# Shaping a minibinder against a helical target

Our starting design was a 66-residue minibinder, two helices joined by a loop, lying along the helices of its target: biogenesis of lysosome-related organelles complex 1 subunit 7, from Neocallimastigaceae. Every structure and outcome here is a computed prediction, untested at the bench.

Target sequence: MSKKTSANDITVDTAESTTTYSEQLTEPSTESIQKTKNNIMEKVTPLIQELDMQVVGVRLSQMELFKEIERLSAELQLCIDVPDMPEVNEGVQRLQNLRKRLQIINKTLIKVQERLNRVASINNIQ

Starting design: MSISIDITEYAIRKLGALDVLLTLMIDLLKEMNKSHKHHKHHKHHKRKKLIKMLKILIKLFKKIMS

Folding the sequences together gives this model.
């Protein structure tokens, strides 16, 4: 039985002493703190709701994309030497449309993330 | 909120990878369609190579979508 001495209590600068600095800052009441939390939640809630909508959109687009890629894979196996494939051209258009939808969703996600990061930075929320 | 930020960052990275893959697949499909009408003999080897590359990209796409 060997016991390790924890000698890392040298500097614990927890400000337990109440100074005039703390008294001036403690003028805000519990109600003021709660109103600040409510204001933050009012700003964050719409961003989270928009994020949820974009996530649903991503999953639906991913399911459509997977289905279209399976169709293309099957068509490519059948048409090694056929030069004119209207079905391949239609598949290209569908993939381009899905790519554009995903690009728009990604740009919106980046904007929502930037707004969430600003709210967290201003309020020291991590 | 911290969890929401991490999930959003992961989704953004995944969508970026999907965009690169989709761009490559679309370009290969367009090249396959356009390389068809000049000379028959060399066109067959090029289409086979493009199809092989598309199959590899499809496998990678399925792995990312997991």
């Amino acid at each position: 039985m060997s016991k390790k001495t924890s000698a890392n209590d040298i500097t614990v600068d927890t400000a337990e002493s109440t100074t005039t600095y703390s008294e001036q800052l403690t003028e805000p009441s519990t109600e003021s703190i709660q109103k600040t939390k409510n204001n933050i939640m009012e700003k964050v809630t719409p961003l989270i709701q928009e994020l949820d909508m974009q996530v649903v959109g991503v999953r639906l687009s991913q399911m459509e994309l997977f289905k279209e890629i399976e169709r293309l894979s099957a068509e490519l196996q059948l048409c090694i030497d056929v030069p004119d494939m209207p079905e391949v051209n239609e598949g290209v258009q569908r993939l381009q449309n899905l790519r554009k939808r995903l690009q728009i969703i990604n740009k919106t996600l980046i904007k929502v993330q930037e707004r969430l990061n600003r709210v967290a930075s201003i309020n020291n929320i991590q | 909120m911290s969890i929401s930020i991490d999930i959003t960052e992961y989704a953004i990275r995944k969508l970026g990878a999907l965009d690169v893959l989709l761009t490559l697949m679309i370009d290969l499909l367009k090249e396959m369609n356009k390389s068809h009408k000049h000379h028959k003999h060399h066109k067959h080897h090029k289409r086979k190579k493009l199809i092989k590359m598309l199959k590899i990209l499809i496998k990678l796409f399925k792995k990312i979508m997991s």

The binder's first helix laid Ile12, Leu15, Leu22, Ile26 and Leu29 along a largely hydrophobic stretch, while its Asp19 formed a salt bridge with the target's Arg99. The second helix rested on the target from Gln62 to around Ile80. Each step mutated the working design, meaning the best one so far.

## 1. D6E and F61M

For the D6E and F61M variant, we expected much stronger binding than the starting design's. Position 6 had no steady contact either way. On the second helix, Met61 kept phenylalanine's packing against the target's Leu65 and Ile69 but gave up Phe66, which the binder's Met65 picked up. A flexible chain may have fitted better than a rigid ring, though neither mutation was tried alone. Both entered the working design.

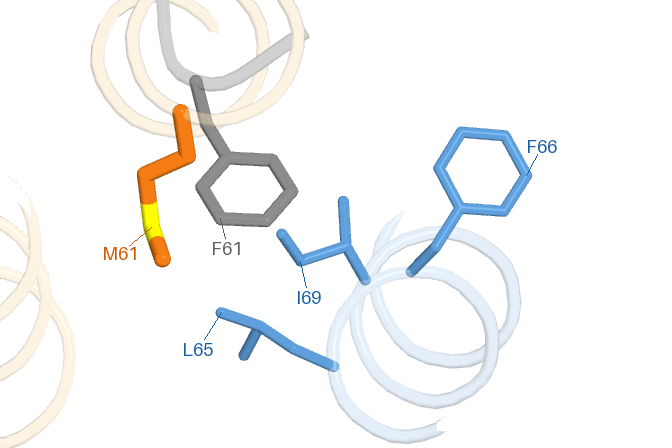
F61M beside the target's Leu65, Phe66 and Ile69, with the old side chain gray, the new one orange and target residues blue. These views use one predicted model apiece and draw its polar contacts as dashes; the discussion ignores those that don't recur across predictions.

## 2. I5P and K40E

With I5P and K40E, the modelled binder held the target far less firmly. Ile5 had only grazed the target near Leu116, as did proline, and loop position 40 made no steady contact. Yet the pose shifted, perhaps because proline, lacking a backbone amide hydrogen, disturbed the start of the first helix.

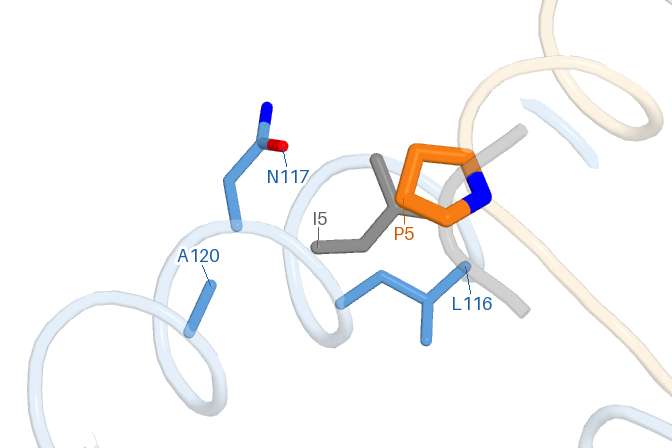
I5P near the target's Leu116, Asn117 and Ala120.

## 3. L15A, L29Y and K55L

From what the model said, L15A, L29Y and K55L likely left binding about the same. Ala15 lost leucine's contacts with the target's Val58, Leu102 and Ile105. Meanwhile, Tyr29 spread across the target's Val88, Gly91, Val92 and Leu95, and Leu55 settled against Ser73, Leu76 and Gln77. Gains may have offset losses, and the working design stayed unchanged.

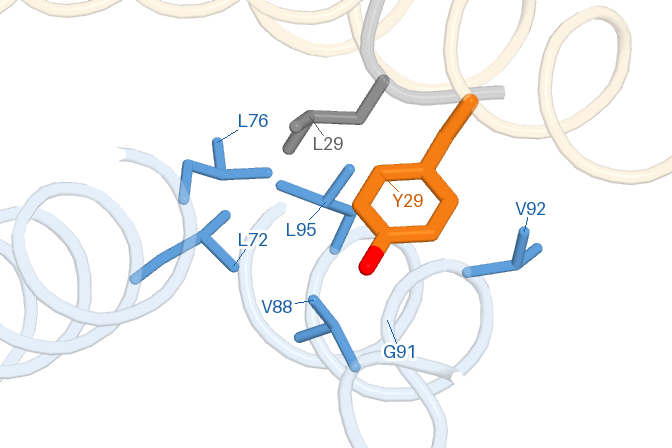
L29Y among the target's Leu72, Leu76, Val88, Gly91, Val92 and Leu95.

## 4. L15R and L29Y

In silico, L15R with L29Y lowered affinity sharply. No reliable pose emerged. Since Tyr29 had just been accommodated, suspicion fell on Arg15, which brought a long, charged chain to where leucine had met the target's Leu102 and Ile105.

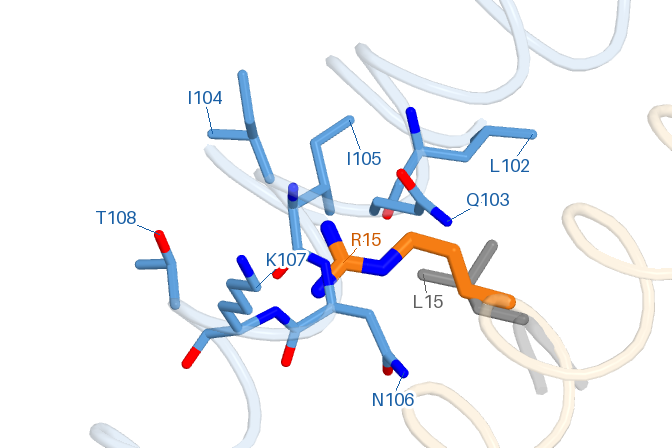
L15R laid onto the earlier pose, beside the target's Leu102, Ile105 and Asn106.

## 5. T23A, L24M and K40H

In the presence of T23A, L24M and K40H, predicted binding appeared essentially unaffected. Ala23 could not make threonine's hydrogen bond to the target's Arg99, which suggested that this bond was dispensable. Positions 24 and 40 had no steady contacts before or after. We carried none forward.

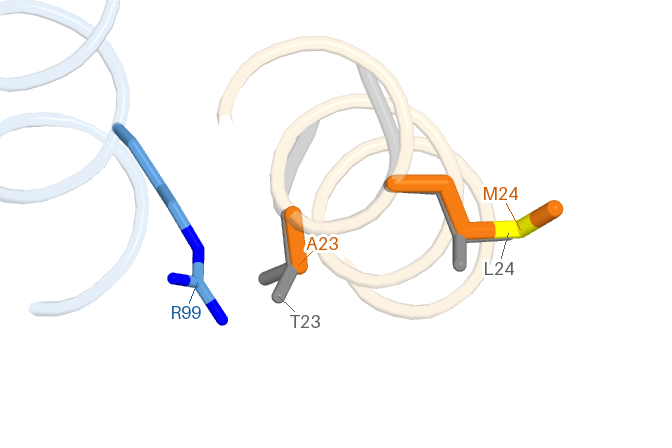
T23A and L24M, shown with the target's Arg99.

## 6. I5Q and L54S

Carrying I5Q and L54S, the binder was predicted to attach less firmly. Gln5 gained a hydrogen bond to the target's Asn117, but the small, polar Ser54 hardly reached the target's Leu76, which leucine had covered. An exposed hydrogen bond competes with water, so it may have been poor payment for lost packing.

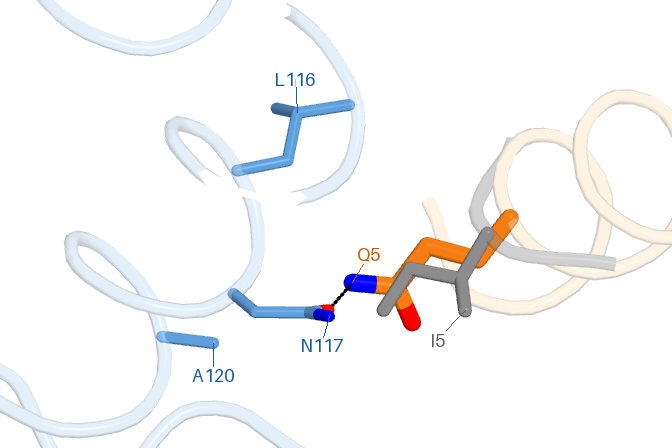
I5Q near the target's Leu116, Asn117 and Ala120.

## 7. I7V and L22A

For the I7V and L22A variant, we expected much weaker binding than the working design's. Position 7 had no steady contact. Leu22, however, had spanned the target's Leu65, Leu95 and Arg99, and alanine reached only Arg99. A gap in the middle of the interface was the likelier cause.

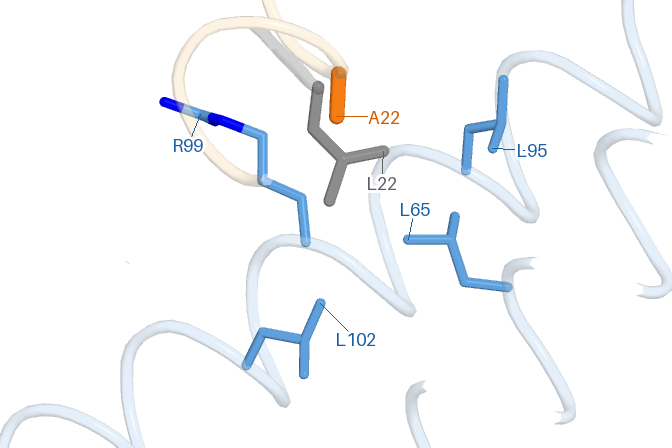
L22A facing the target's Leu65, Leu95, Arg99 and Leu102.

## 8. T23S, L29F and N33G

With T23S, L29F and N33G, the modelled hold was far weaker. The binder could not be placed with confidence. Step 3 had tolerated both a ring at 29 and the loss of Asn33's hydrogen bond to the target's Asn89, so glycine loosening the helix was one plausible explanation.

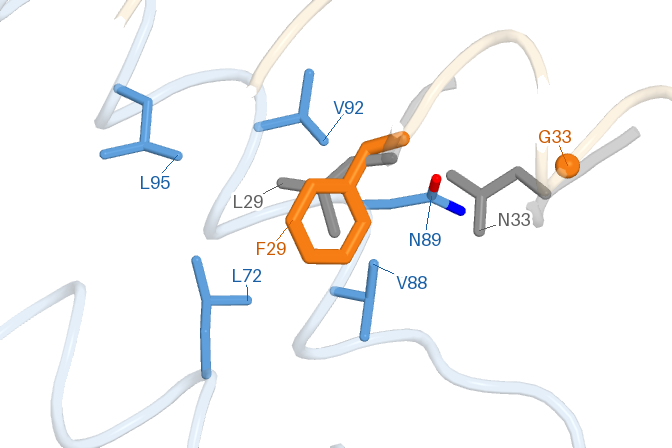
L29F and N33G laid onto the earlier pose, near the target's Val88, Asn89 and Val92.

## 9. L15I, L22W and N33H

From what the model said, L15I, L22W and N33H likely diminished binding greatly. All three altered first-helix contacts, and the resulting pose was uncertain. Tryptophan may have been too bulky between the target's Leu65 and Leu95, but we could not separate its effect from the others.

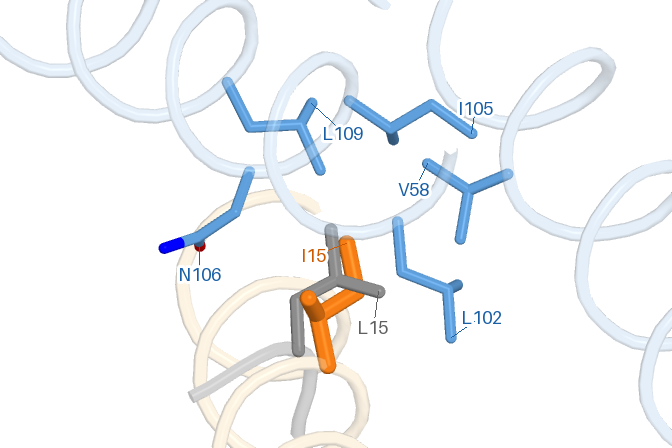
L15I beside the target's Val58, Leu102, Ile105 and Asn106.

## 10. L15A, L29A and I58W

In silico, L15A, L29A and I58W cut affinity steeply. There was no dependable pose to inspect. Two of the binder's packing leucines had shrunk, while a large ring replaced Ile58 against the target's Ile69 and Ser73. Cavities, crowding or both could have been responsible.

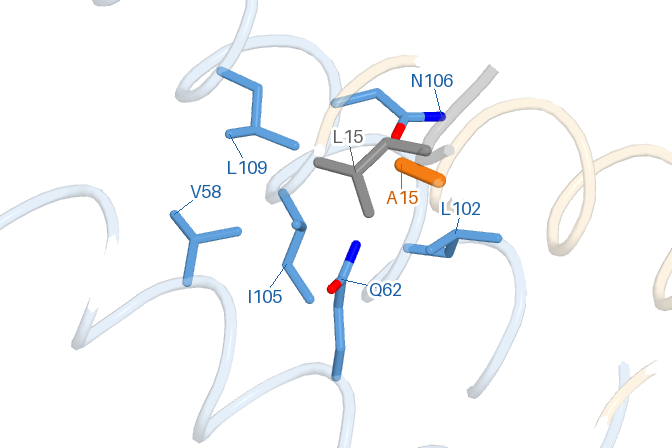
L15A facing the target's Val58, Leu102, Ile105 and Asn106.

## 11. I7V and K62G

In the presence of I7V and K62G, predicted binding appeared greatly diminished. The binder's Lys62 had formed a salt bridge with the target's Glu70; glycine lost it and may also have weakened the second helix. Val7 again made no steady contact, although it had now featured in two large losses and could not be cleared.

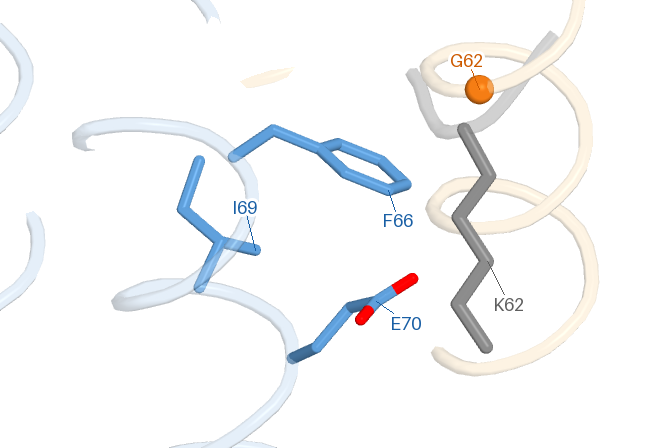
K62G near the target's Phe66, Ile69 and Glu70.

## 12. S2Q and M65Y

Carrying S2Q and M65Y, the binder was expected to attach far less firmly. Gln2 gained a contact with the target's terminal Gln126. But where Met65 had lain against the target's Leu65 and Phe66, tyrosine met Gln62 instead, and leaving that hydrophobic patch was probably costly.

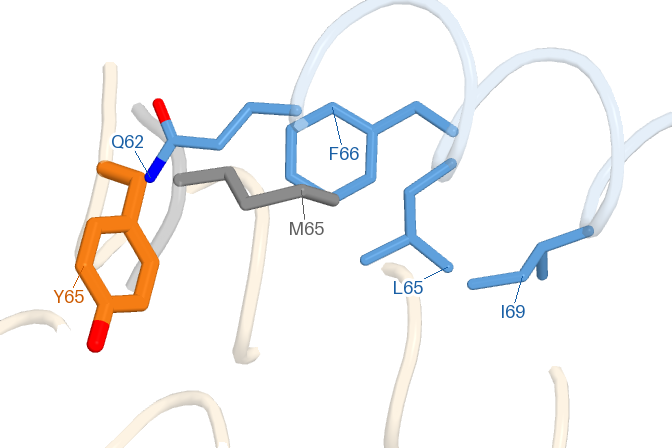
M65Y beside the target's Gln62, Leu65, Phe66 and Ile69.

## 13. K14L, A17E and N33K

For the K14L, A17E and N33K variant, we expected far weaker binding. The model settled on no convincing arrangement. Lys14 had only brushed the target's Gln62, Ala17 had no steady partner, and Asn33 had hydrogen-bonded to the target's Asn89. These modest contacts did not explain so large a drop.

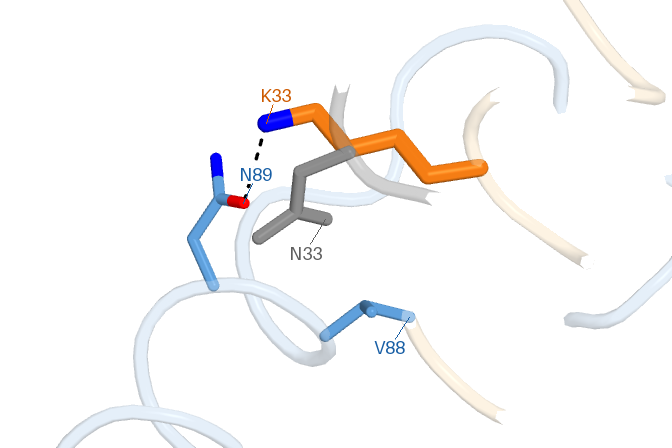
N33K near the target's Val88 and Asn89.

## 14. R47K and M65L

With R47K and M65L, the modelled binder held the target less firmly. Lys47 lost arginine's faint contacts with the target's Asp81 and Val82. At position 65, leucine kept the target's Phe66 but not its Leu65. Keeping part of the patch might explain why this loss was smaller than with tyrosine.

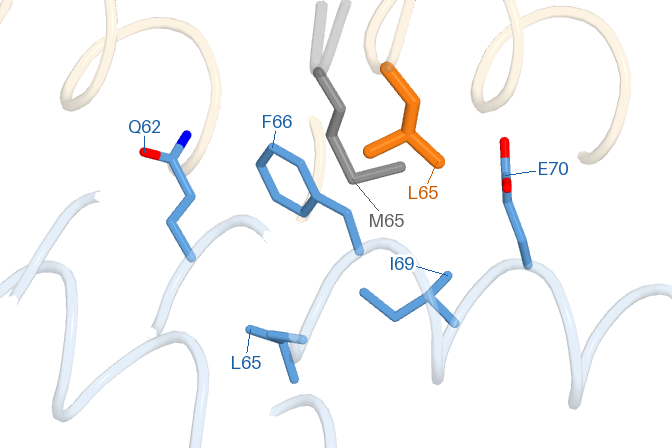
M65L beside the target's Leu65, Phe66 and Ile69.

## 15. A11S, L22D and T23E

From what the model said, A11S, L22D and T23E likely weakened binding severely. No trustworthy pose remained. The target's Arg99 might seem to invite acidic neighbors, but Leu22 had also faced the target's Leu65 and Leu95, and burying aspartate there would probably be expensive.

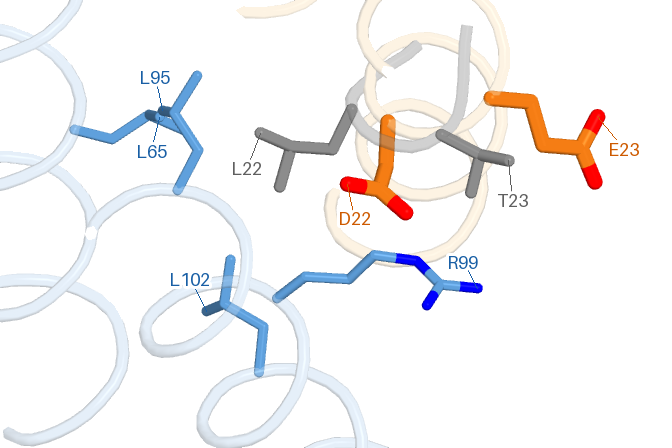
L22D and T23E laid onto the earlier pose, near the target's Leu65, Leu95 and Arg99.

## 16. S4D and L15A

In silico, S4D with L15A reduced affinity substantially. Asp4 touched the target's Leu116 but came close to the like charge of its Asp52. Ala15 again kept only the target's Asn106, this time without step 3's added packing. Repulsion and lost contact may both have contributed.

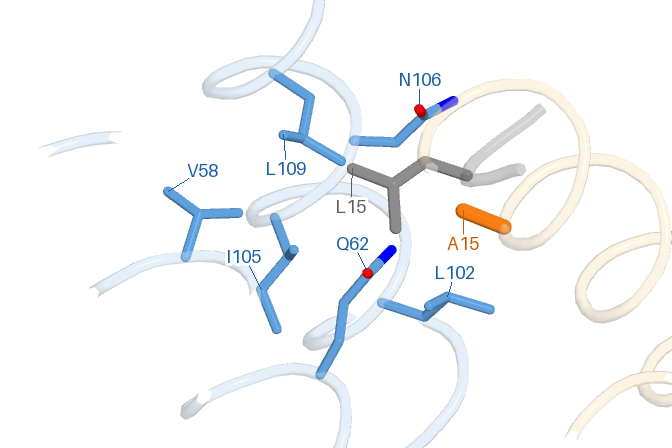
L15A opposite the target's Val58, Leu102, Ile105 and Asn106.

## 17. I7L, M61F and M65V

In the presence of I7L, M61F and M65V, predicted binding appeared much diminished. Leu7 made no steady contact, and the restored Phe61 touched the target's Leu65 and Ile69, as methionine had. The short, branched Val65 traded the target's Leu65 and Phe66 for Gln62, echoing tyrosine and again pointing to that patch.

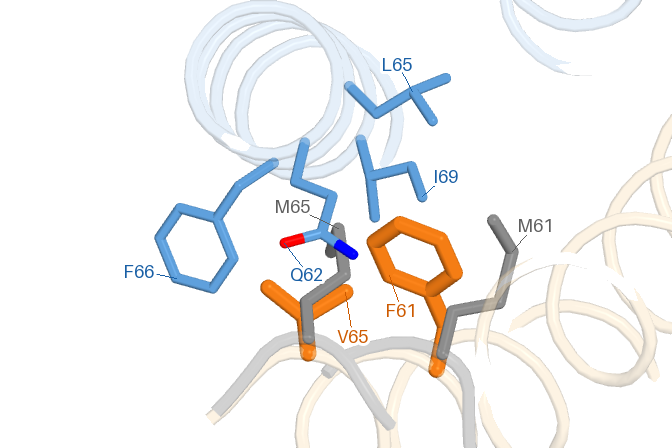
M65V and M61F beside the target's Gln62, Leu65, Phe66 and Ile69.

## 18. T8V, A11N and L15H

Carrying T8V, A11N and L15H, the binder was predicted to attach more firmly. Val8 kept threonine's contacts with the target's Leu109 and Gln113. Where Ala11 had scarcely reached the target, Asn11 hydrogen-bonded to its Gln62. His15 gave up the target's Val58 and Ile105 but still packed on Leu102 and Asn106, and it hydrogen-bonded to both Gln62 and Asn106.

A compact polar ring seemed to suit this partly polar site, though no mutation could take sole credit. All three entered the working design.

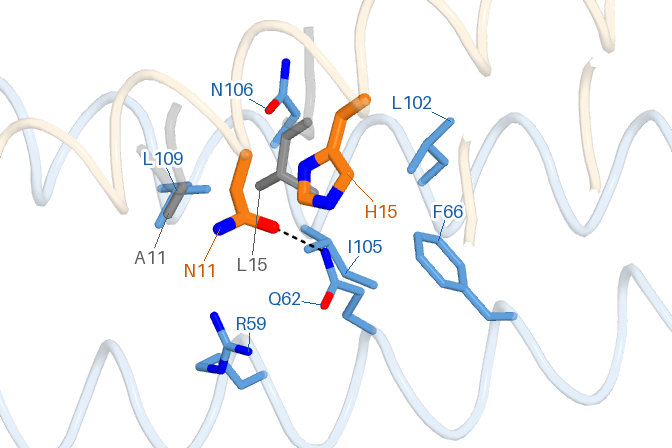
L15H and A11N among the target's Gln62, Leu102, Asn106 and Leu109.

## What this target wants

That last design was the best overall. It carried D6E, T8V, A11N, L15H and F61M, had a confidently modelled interface, and was predicted to bind far better than the start.

Final design: MSISIEIVEYNIRKHGALDVLLTLMIDLLKEMNKSHKHHKHHKHHKRKKLIKMLKILIKLMKKIMS

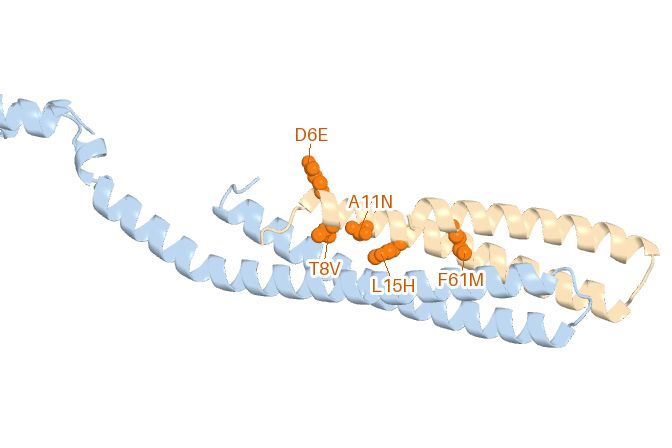
The final complex, with the target pale blue, the binder pale orange and side chains that differ from the start as orange spheres.

Most steps changed several residues, so these preferences are inferences. Along the binder's first helix, the predictions favored hydrophobic side chains at 8, 12, 22, 26 and 29, with leucine at 22 and room for tyrosine at 29. They favored Asn11 and His15 together, bonding to the target's Gln62 and Asn106. The binder's Asp19, never varied, kept its salt bridge to the target's Arg99.

On the second helix, they favored leucine at 54, isoleucine at 58, lysine at 62, and flexible methionines at 61 and 65 over the target's Ile69 and Phe66. They argued against proline or glycine in the helices, arginine at 15, small, bulky or charged replacements at 22, and an acidic residue near the target's Asp52.